# Designing a minibinder for a DUF2255 family protein

How can a small protein grip a surface that mixes charged, polar and aromatic groups? This site on the DUF2255 family protein from Herbiconiux presents all of them, spread over strands, loops and helices. Covering a nonpolar group is usually favorable, but a polar group that gives up its water needs a new partner at a suitable distance and angle.

Target sequence: MNGWTADELDAIGASEELEISTLRADGTAHRFVPIWVVGLDGALYIRSSHGPESGWFRRAASAPHVIVRAGGVQREVVLRVAAPSATDIDRAYRDKYAVIGAAWIGDLLSPLASSTTREIVPTA

Starting minibinder, 65 residues: MDYDRVLARARALAPPGYRVDIVEWEFTPKLYVQVERANGRKFRVQITGFTEEETVARVRQELRQ

Folding the sequences together gives this model.
């Protein structure tokens, strides 16, 4: 299976939120957590607004195969360290959310949130 | 609180084509019933701090809008 299709990138990138569900050891899913998502150069990136100690991020760090859904797309993905600079990803967050998410954008640009930046990559 | 029962009751109220889940919102760690309408618009009803009956009643109210 290739990575994201162009249609998937468009649909997810246009969605205000992406819902993430981490998996238990027995393969059952935890509750979905609506989070933010940005697109950059054909890839998708997420952050934990509360930094590395948030519940979903801790679970994803130890078990990085997760389910995401947004814009009518649902896929199993793996989280990996983001290659683009934090500055480039910060710009993507500002472009998408500075107006519609004004109350929360500062959290996403904080050093703690920035340290959690991950690419989401389809596994199948 | 019986979250499975709350979810089942909320799903029974929703028209076909709607998606109903319980979600934990990233920015405030509370639980919500989330309803996504067939057209993609969503609403959330807070569960944390409310009874099952209060939650179901508010889902019903939101569906009327």
């Amino acid at each position: 299976m290739n990575g994201w299709t162009a249609d998937e990138l468009d649909a997810i990138g246009a969605s205000e939120e992406l819902e993430i569900s981490t998996l238990r050891a027995d393969g059952t899913a935890h509750r979905f957590v609506p989070i933010w998502v940005v697109g950059l150069d054909g890839a998708l990136y997420i952050r934990s607004s509360h930094g590395p100690e948030s519940g979903w991020f801790r679970r994803a760090a130890s078990a990085p195969h997760v389910i995401v859904r947004a814009g009518g797309v649902q896929r199993e993905v793996v989280l990996r360290v983001a290659a683009p600079s934090a500055t480039d990803i910060d710009r993507a967050y500002r472009d998408k959310y500075a107006v519609i998410g004004a109350a929360w954008i500062g959290d996403l640009l904080s050093p703690l949130a920035s340290s959690t930046t991950r690419e989401i990559v389809p596994t199948a | 609180m019986d979250y499975d029962r709350v979810l089942a009751r909320a799903r029974a109220l929703a028209p076909p084509g709607y998606r109903v889940d319980i979600v934990e919102w990233e920015f405030t760690p509370k639980l919500y019933v989330q309803v996504e309408r067939a057209n993609g618009r969503k609403f959330r009803v807070q569960i944390t701090g409310f009874t099952e009956e209060e939650t179901v009643a508010r889902v019903r109210q939101e569906l009327r809008q």

Every structure and every change in binding described here is computed, not measured. Each step makes a single mutation in the best design so far and is compared with that design.

Step 1. What does E26M do in a loop of the binder? Prediction: Computed binding goes down. Methionine replaces a charged carboxylate with a flexible, nonpolar side chain. Neither version can be placed reliably on the target, so no particular contact explains the decline. The binder keeps E26.

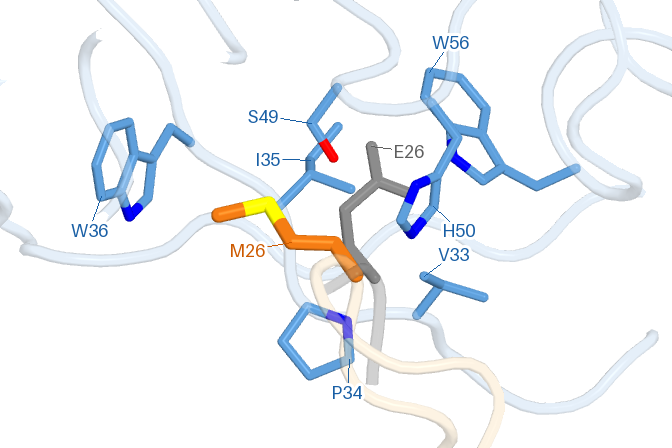
E26M is shown with the old side chain in gray, the new one in orange, and target residues including P34, S49 and W56 in blue. Throughout, dashed lines are the polar contacts of just the one model drawn; only those that persist from model to model count as bonds in the text.

Step 2. Does I22V, which removes a carbon from a side chain in the binder's first strand, make a difference? Prediction: Computed binding stays about level. Unlike the starting design, the variant has a credible placement, with V22 resting against the target's R31. That brings no clear advantage, and I22 stays.

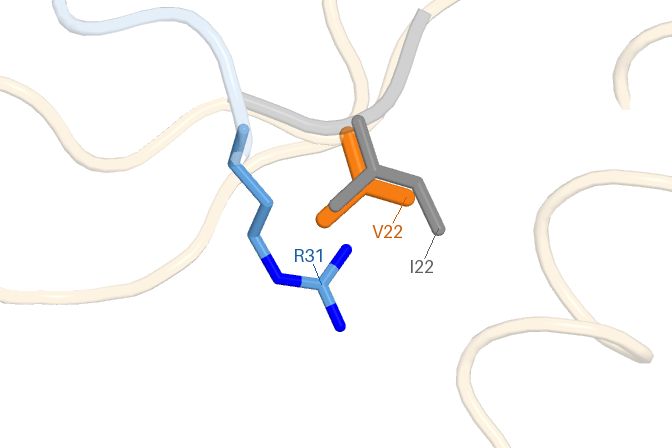
I22V is shown beside the target's R31.

Step 3. What follows from E24Q, further along the first strand? Prediction: The mutation sends computed binding down. Glutamine has nearly the shape of glutamate but carries a neutral amide. Loss of the charge may matter, although the binder's position is too uncertain, before and after, to say how. E24 is retained.

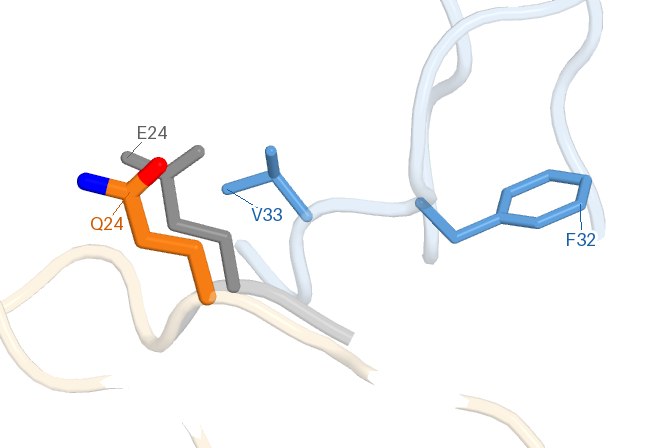
E24Q appears with the target's F32 and V33.

Step 4. How does the binder's loop respond to F27M? Prediction: There is little change in computed binding. A flexible thioether takes the place of an aromatic ring, and M27 lies against the target's H50. The starting design offers no dependable contacts for comparison, and the mutation is not carried forward.

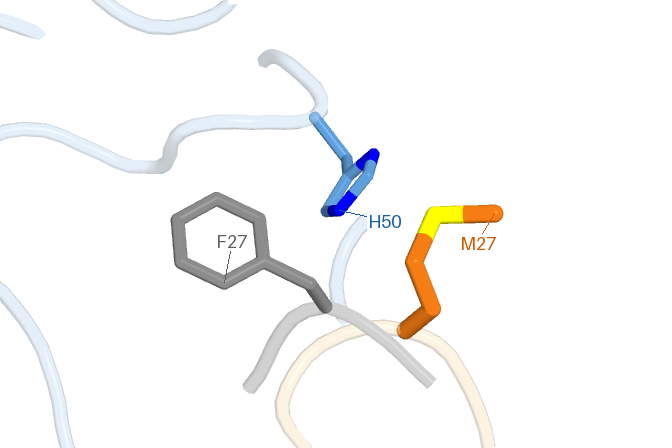
F27M is shown near the target's H50, with the old binder laid onto the new pose.

Step 5. What if E26Y puts an aromatic ring in the loop? Prediction: Computed binding goes down. Tyrosine can form hydrogen bonds, but it is bulkier than glutamate and uncharged. Neither design settles into a well-defined complex, so the contacts cannot separate size from charge. E26 remains.

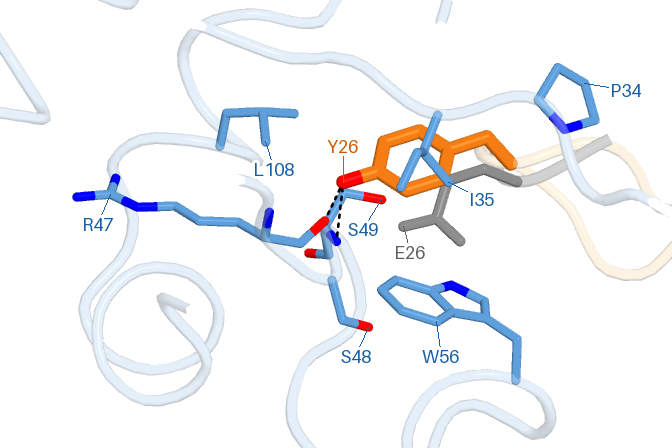
E26Y is drawn among target residues including R47, S48, S49 and W56.

Step 6. What is the effect of L31Q in the binder's second strand? Prediction: It takes computed binding down. A branched hydrocarbon becomes a polar amide, which could affect either the binder's own fold or its surface. With both placements uncertain, the cause is unresolved. The binder keeps L31.

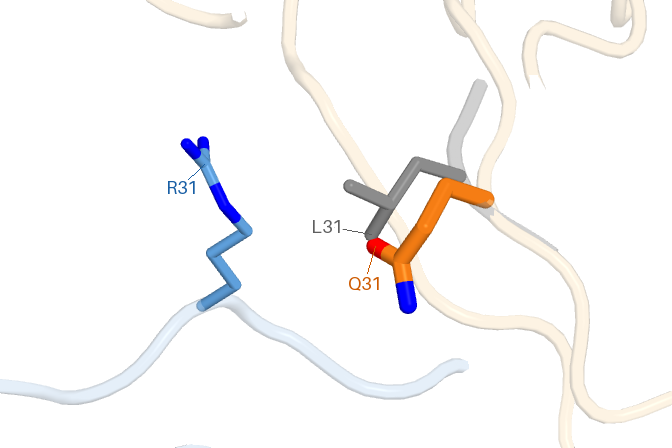
Binder mutation L31Q is shown with the target's R31.

Step 7. How does E26W fare in the loop? Prediction: Computed binding moves down, with no trustworthy interface to inspect in either version. Tryptophan, tyrosine and methionine differ in shape, yet each removes the carboxylate and adds nonpolar bulk. Their shared result suggests that position 26 prefers an acidic or more compact side chain. The mutation is dropped.

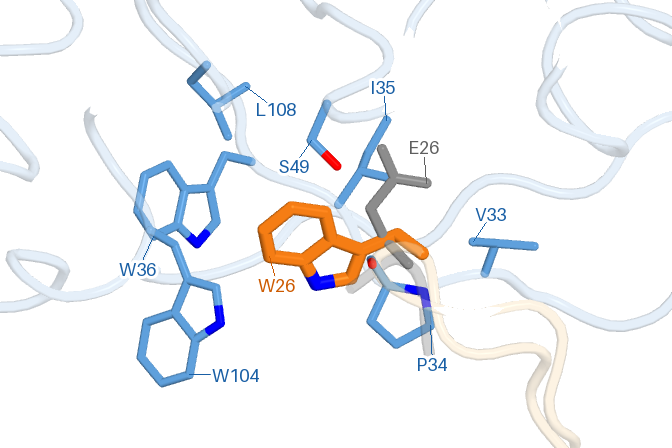
E26W appears among target residues including P34, W36, W104 and L108.

Step 8. What happens when F27P puts proline in the loop? Prediction: Computed binding is essentially unchanged. Proline removes the aromatic ring and the backbone NH while restricting the loop's motion. Since neither design docks convincingly, this says little about what a formed interface would need here. The starting sequence remains the best design so far.

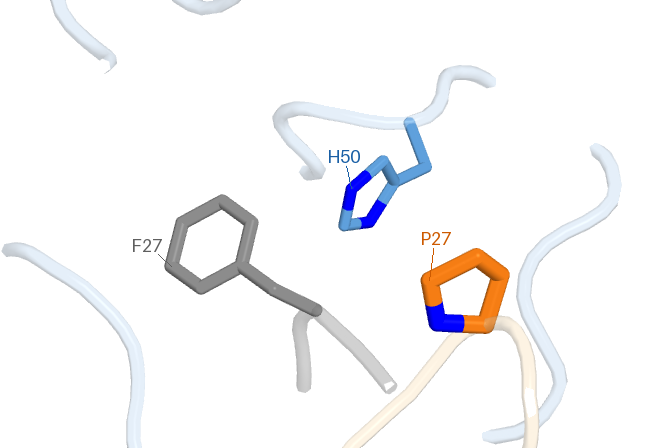
F27P is drawn by the target's H50, with the old binder overlaid on the new pose.

Step 9. What comes of D21E, which lengthens an acidic side chain in the first strand? Prediction: Computed binding goes up. The binder now takes a well-defined position, with E21 forming a salt bridge to the target's R69. The extra methylene plausibly helps the carboxylate reach that arginine, enough to outweigh any repulsion from the target's nearby E19. D21E joins the best design so far.

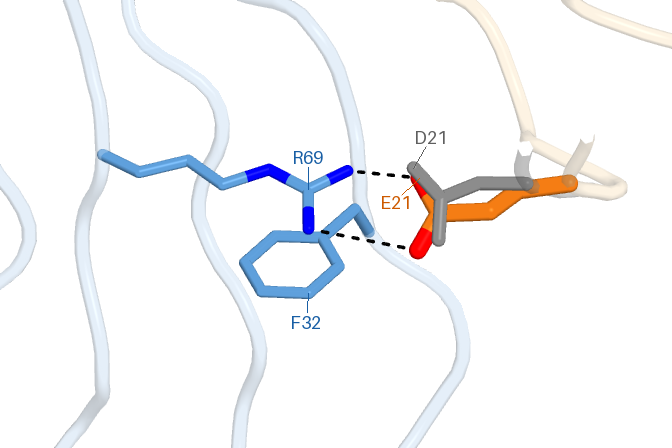
D21E is shown with the target's F32 and R69.

Step 10. With E21 in place, what does E26D do in the loop? Prediction: It brings computed binding up. Either acid makes a backbone-to-backbone hydrogen bond with the target's P34, touches I35, and hydrogen-bonds to W56 and to the side chain and backbone of S49. The bond from the binder's backbone to target H50 also persists. Aspartate gives up glutamate's packing against target S48 and S49, while its own backbone gains a hydrogen bond to S49. The shorter side chain probably lets the loop fit this polar network more snugly. E26D is carried forward.

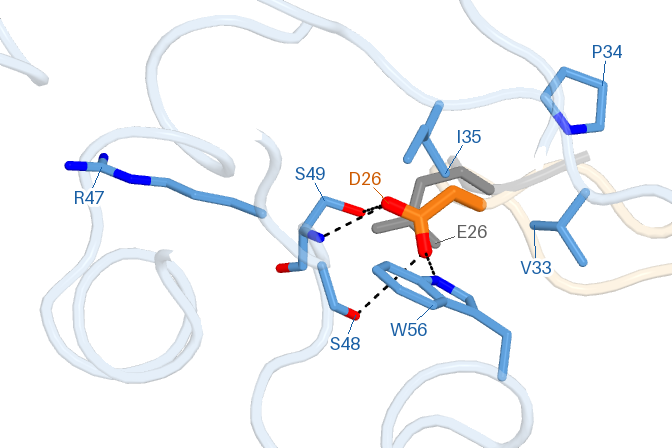
E26D is drawn among target residues including P34, I35, S48, S49 and W56.

Step 11. What does K42L do in the binder's third strand? Prediction: Computed binding goes down sharply. K42 forms salt bridges with the target's E17 and E19, which leucine cannot make, and the variant has no reliable placement. This acidic patch appears to need a positive partner, perhaps especially with the binder's own E21 close to E19. K42 stays.

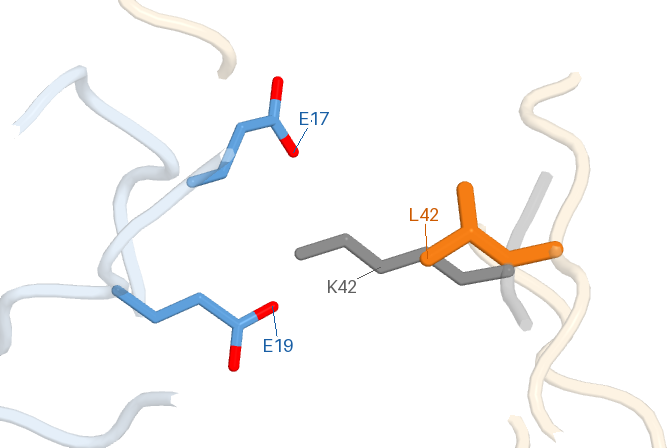
K42L is shown with the target's E17 and E19.

Step 12. How does K42R compare at the same position? Prediction: Computed binding goes down, though less than with leucine. Arginine preserves the salt bridges to target E17 and E19. Elsewhere, binder R19 loses its packing against target R69, and binder V23 loses contact with target F32. The larger guanidinium group may shift the binder, implying that shape matters alongside charge. Lysine is kept.

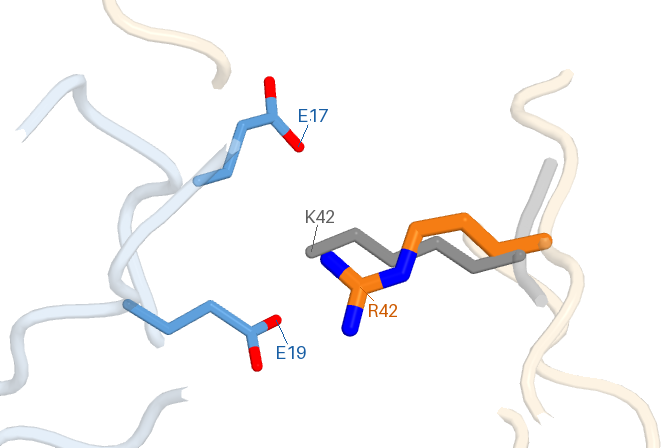
K42R appears beside the target's E17 and E19.

Step 13. What about R44M, also in the third strand? Prediction: The mutation drives computed binding far down. R44 makes a salt bridge with the target's E17 and leans on P34. Methionine could offer nonpolar contact but cannot pair with an acid, and the complex becomes ill-defined. The missing charge is a likely cause, and R44 is retained.

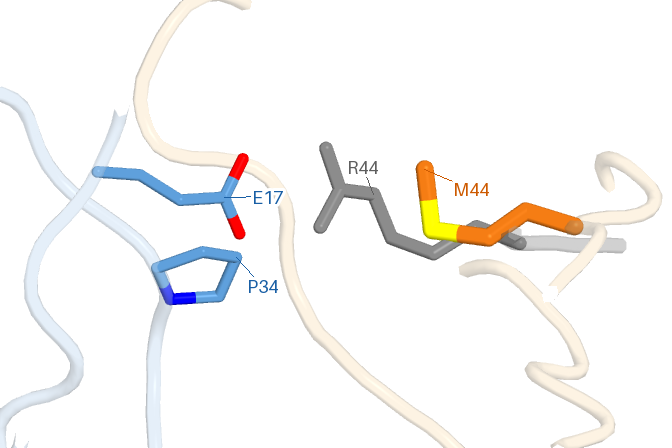
R44M is drawn with the target's E17 and P34.

Step 14. What happens to the loop with D26L? Prediction: Computed binding goes down steeply, and the binder's placement becomes uncertain. Leucine branches much as aspartate does, but its side chain cannot hydrogen-bond to the target's S49 or W56. Together with the earlier substitutions here, this points to a need for a compact hydrogen-bond acceptor. D26 stays.

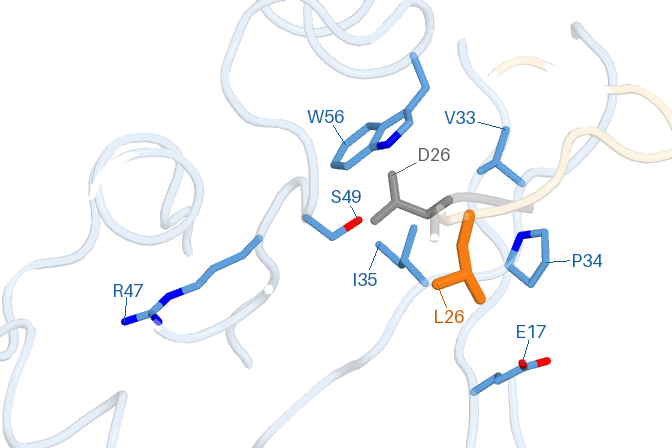
D26L is shown among target residues including P34, I35, S49 and W56.

Step 15. How does the first strand take E24I? Prediction: Computed binding is down by a wide margin, and no clear docking arrangement remains. E24 meets the target's F32 through a hydrogen bond between backbones, which isoleucine could in principle keep, so that contact does not explain the result. Because glutamine also fares worse here, the negative charge may contribute indirectly. E24 is kept.

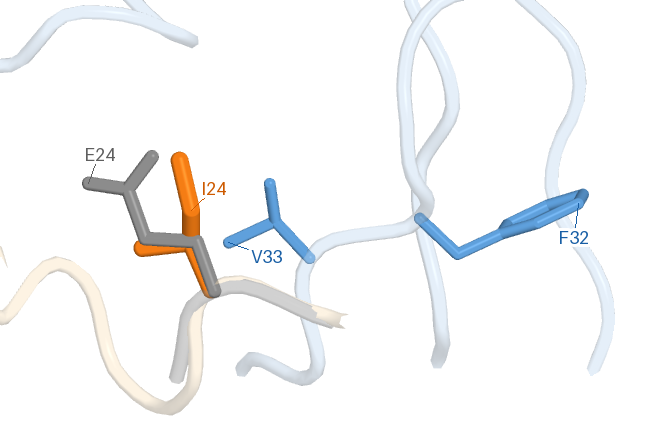
E24I appears with the target's F32 and V33, the variant laid onto the earlier design's pose.

Step 16. What results from F27K in the loop? Prediction: Computed binding goes a long way down. In the best design so far, F27 nestles against the target's W36, S49, W104 and L108, whereas the lysine variant cannot be positioned with confidence. A flexible, charged chain probably suits this largely hydrophobic patch poorly. The neutral results for methionine and proline come from a design with no settled interface to lose. F27 remains.

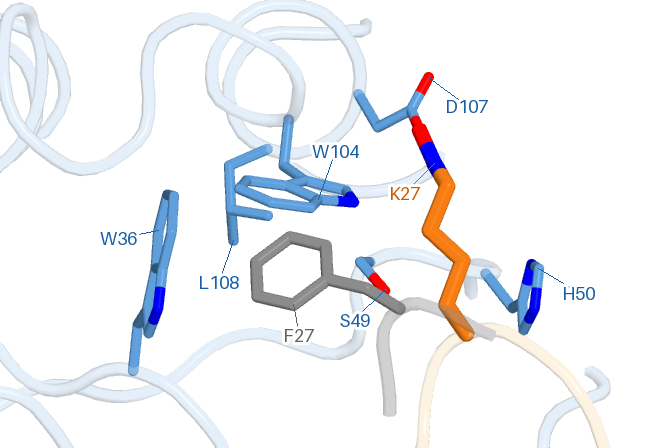
F27K is drawn among target residues including W36, W104, D107 and L108.

Step 17. What does V23M change in the first strand? Prediction: It pushes computed binding down markedly. V23 sits against the target's F32 and P34, and with methionine the model no longer supports a definite complex. Valine is short, beta-branched and well suited to strands. A longer side chain may crowd the target or disturb the neighboring backbone pairing. V23 is retained.

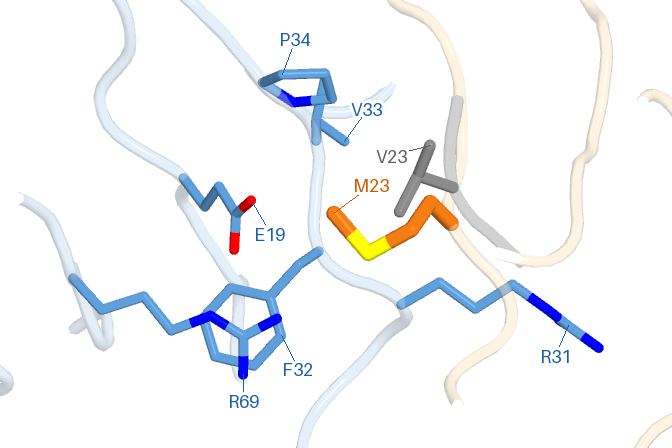
V23M is shown with target residues including F32, V33 and P34.

Step 18. What is the effect of P29K, where the binder's second strand begins? Prediction: Computed binding goes up substantially. Lysine keeps proline's contact with the target's H50 and adds a hydrogen bond to S54. Elsewhere, binder D26 now presses against target W56, the backbone of binder F27 hydrogen-bonds to target H50, and binder L31 meets target R31. Lysine's reach and the release of proline's backbone constraint may each contribute, and this step cannot separate them. P29K joins the best design so far.

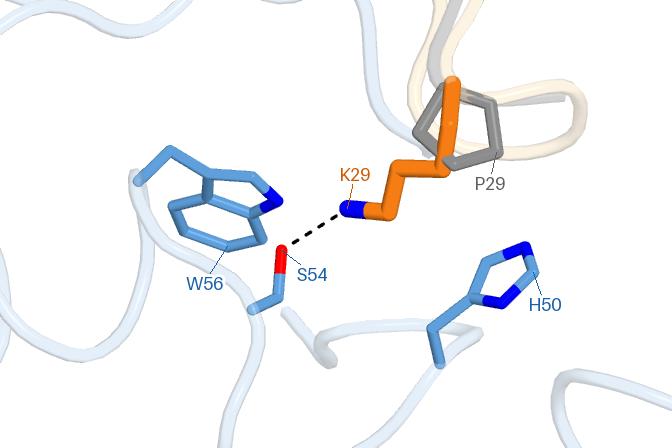
P29K appears with the target's H50, S54 and W56.

Step 19. With K29 in place, how does F27Q fare in the loop? Prediction: Computed binding goes down heavily. Q27 keeps the backbone hydrogen bond to target H50 and still touches W104, but loses contact with W36, S49 and L108. Binder T28 also parts from target W104, binder K29 loses its bond to target S54, and binder L31 leaves target R31. The phenyl ring seems to seat the surrounding loop in a way that a polar amide cannot. F27 is kept.

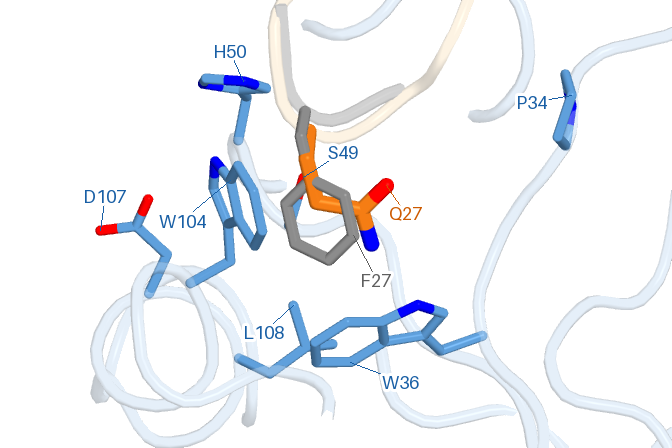
F27Q is drawn among target residues including W36, S49, H50, W104 and L108.

The best design overall carries D21E, E26D and P29K. Its computed binding is far above that of the starting design, and its interface is predicted with confidence.

Final sequence: MDYDRVLARARALAPPGYRVEIVEWDFTKKLYVQVERANGRKFRVQITGFTEEETVARVRQELRQ

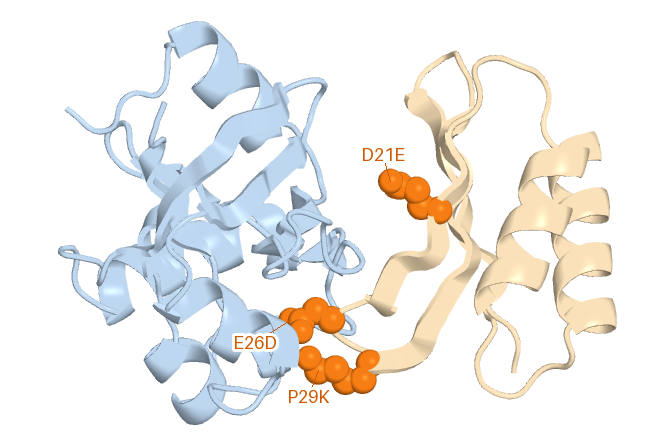
The whole final complex is shown with the target in pale blue, the binder in pale orange, and the side chains that differ from the start as orange spheres.

What does this target want from a binder? The predictions favor a strand and adjoining loop that pair with the target's backbone at F32 and P34. Along that strand, they prefer compact valine at binder position 23 and glutamate at 24, although the reason for the latter is unclear. In the loop, they favor a short acid at 26 to hydrogen-bond with target S49 and W56, and an aromatic ring at 27 against target W36, W104 and L108. Just beyond it, lysine at 29 is preferred to proline and reaches target S54.

The predictions also favor complementary charges of suitable length: glutamate at binder position 21 for target R69, lysine at 42 for target E17 and E19, and arginine at 44 for target E17. They disfavor nonpolar or aromatic side chains at binder position 26, polar or charged replacements at 27, extra length at 23, and loss of charge at 24, 42 or 44. Glutamine at 31 is disfavored too, though it is tested only in the starting design. Even mutations that preserve charge deserve care, since computed binding prefers the longer acid at 21, the shorter acid at 26, and lysine over arginine at 42.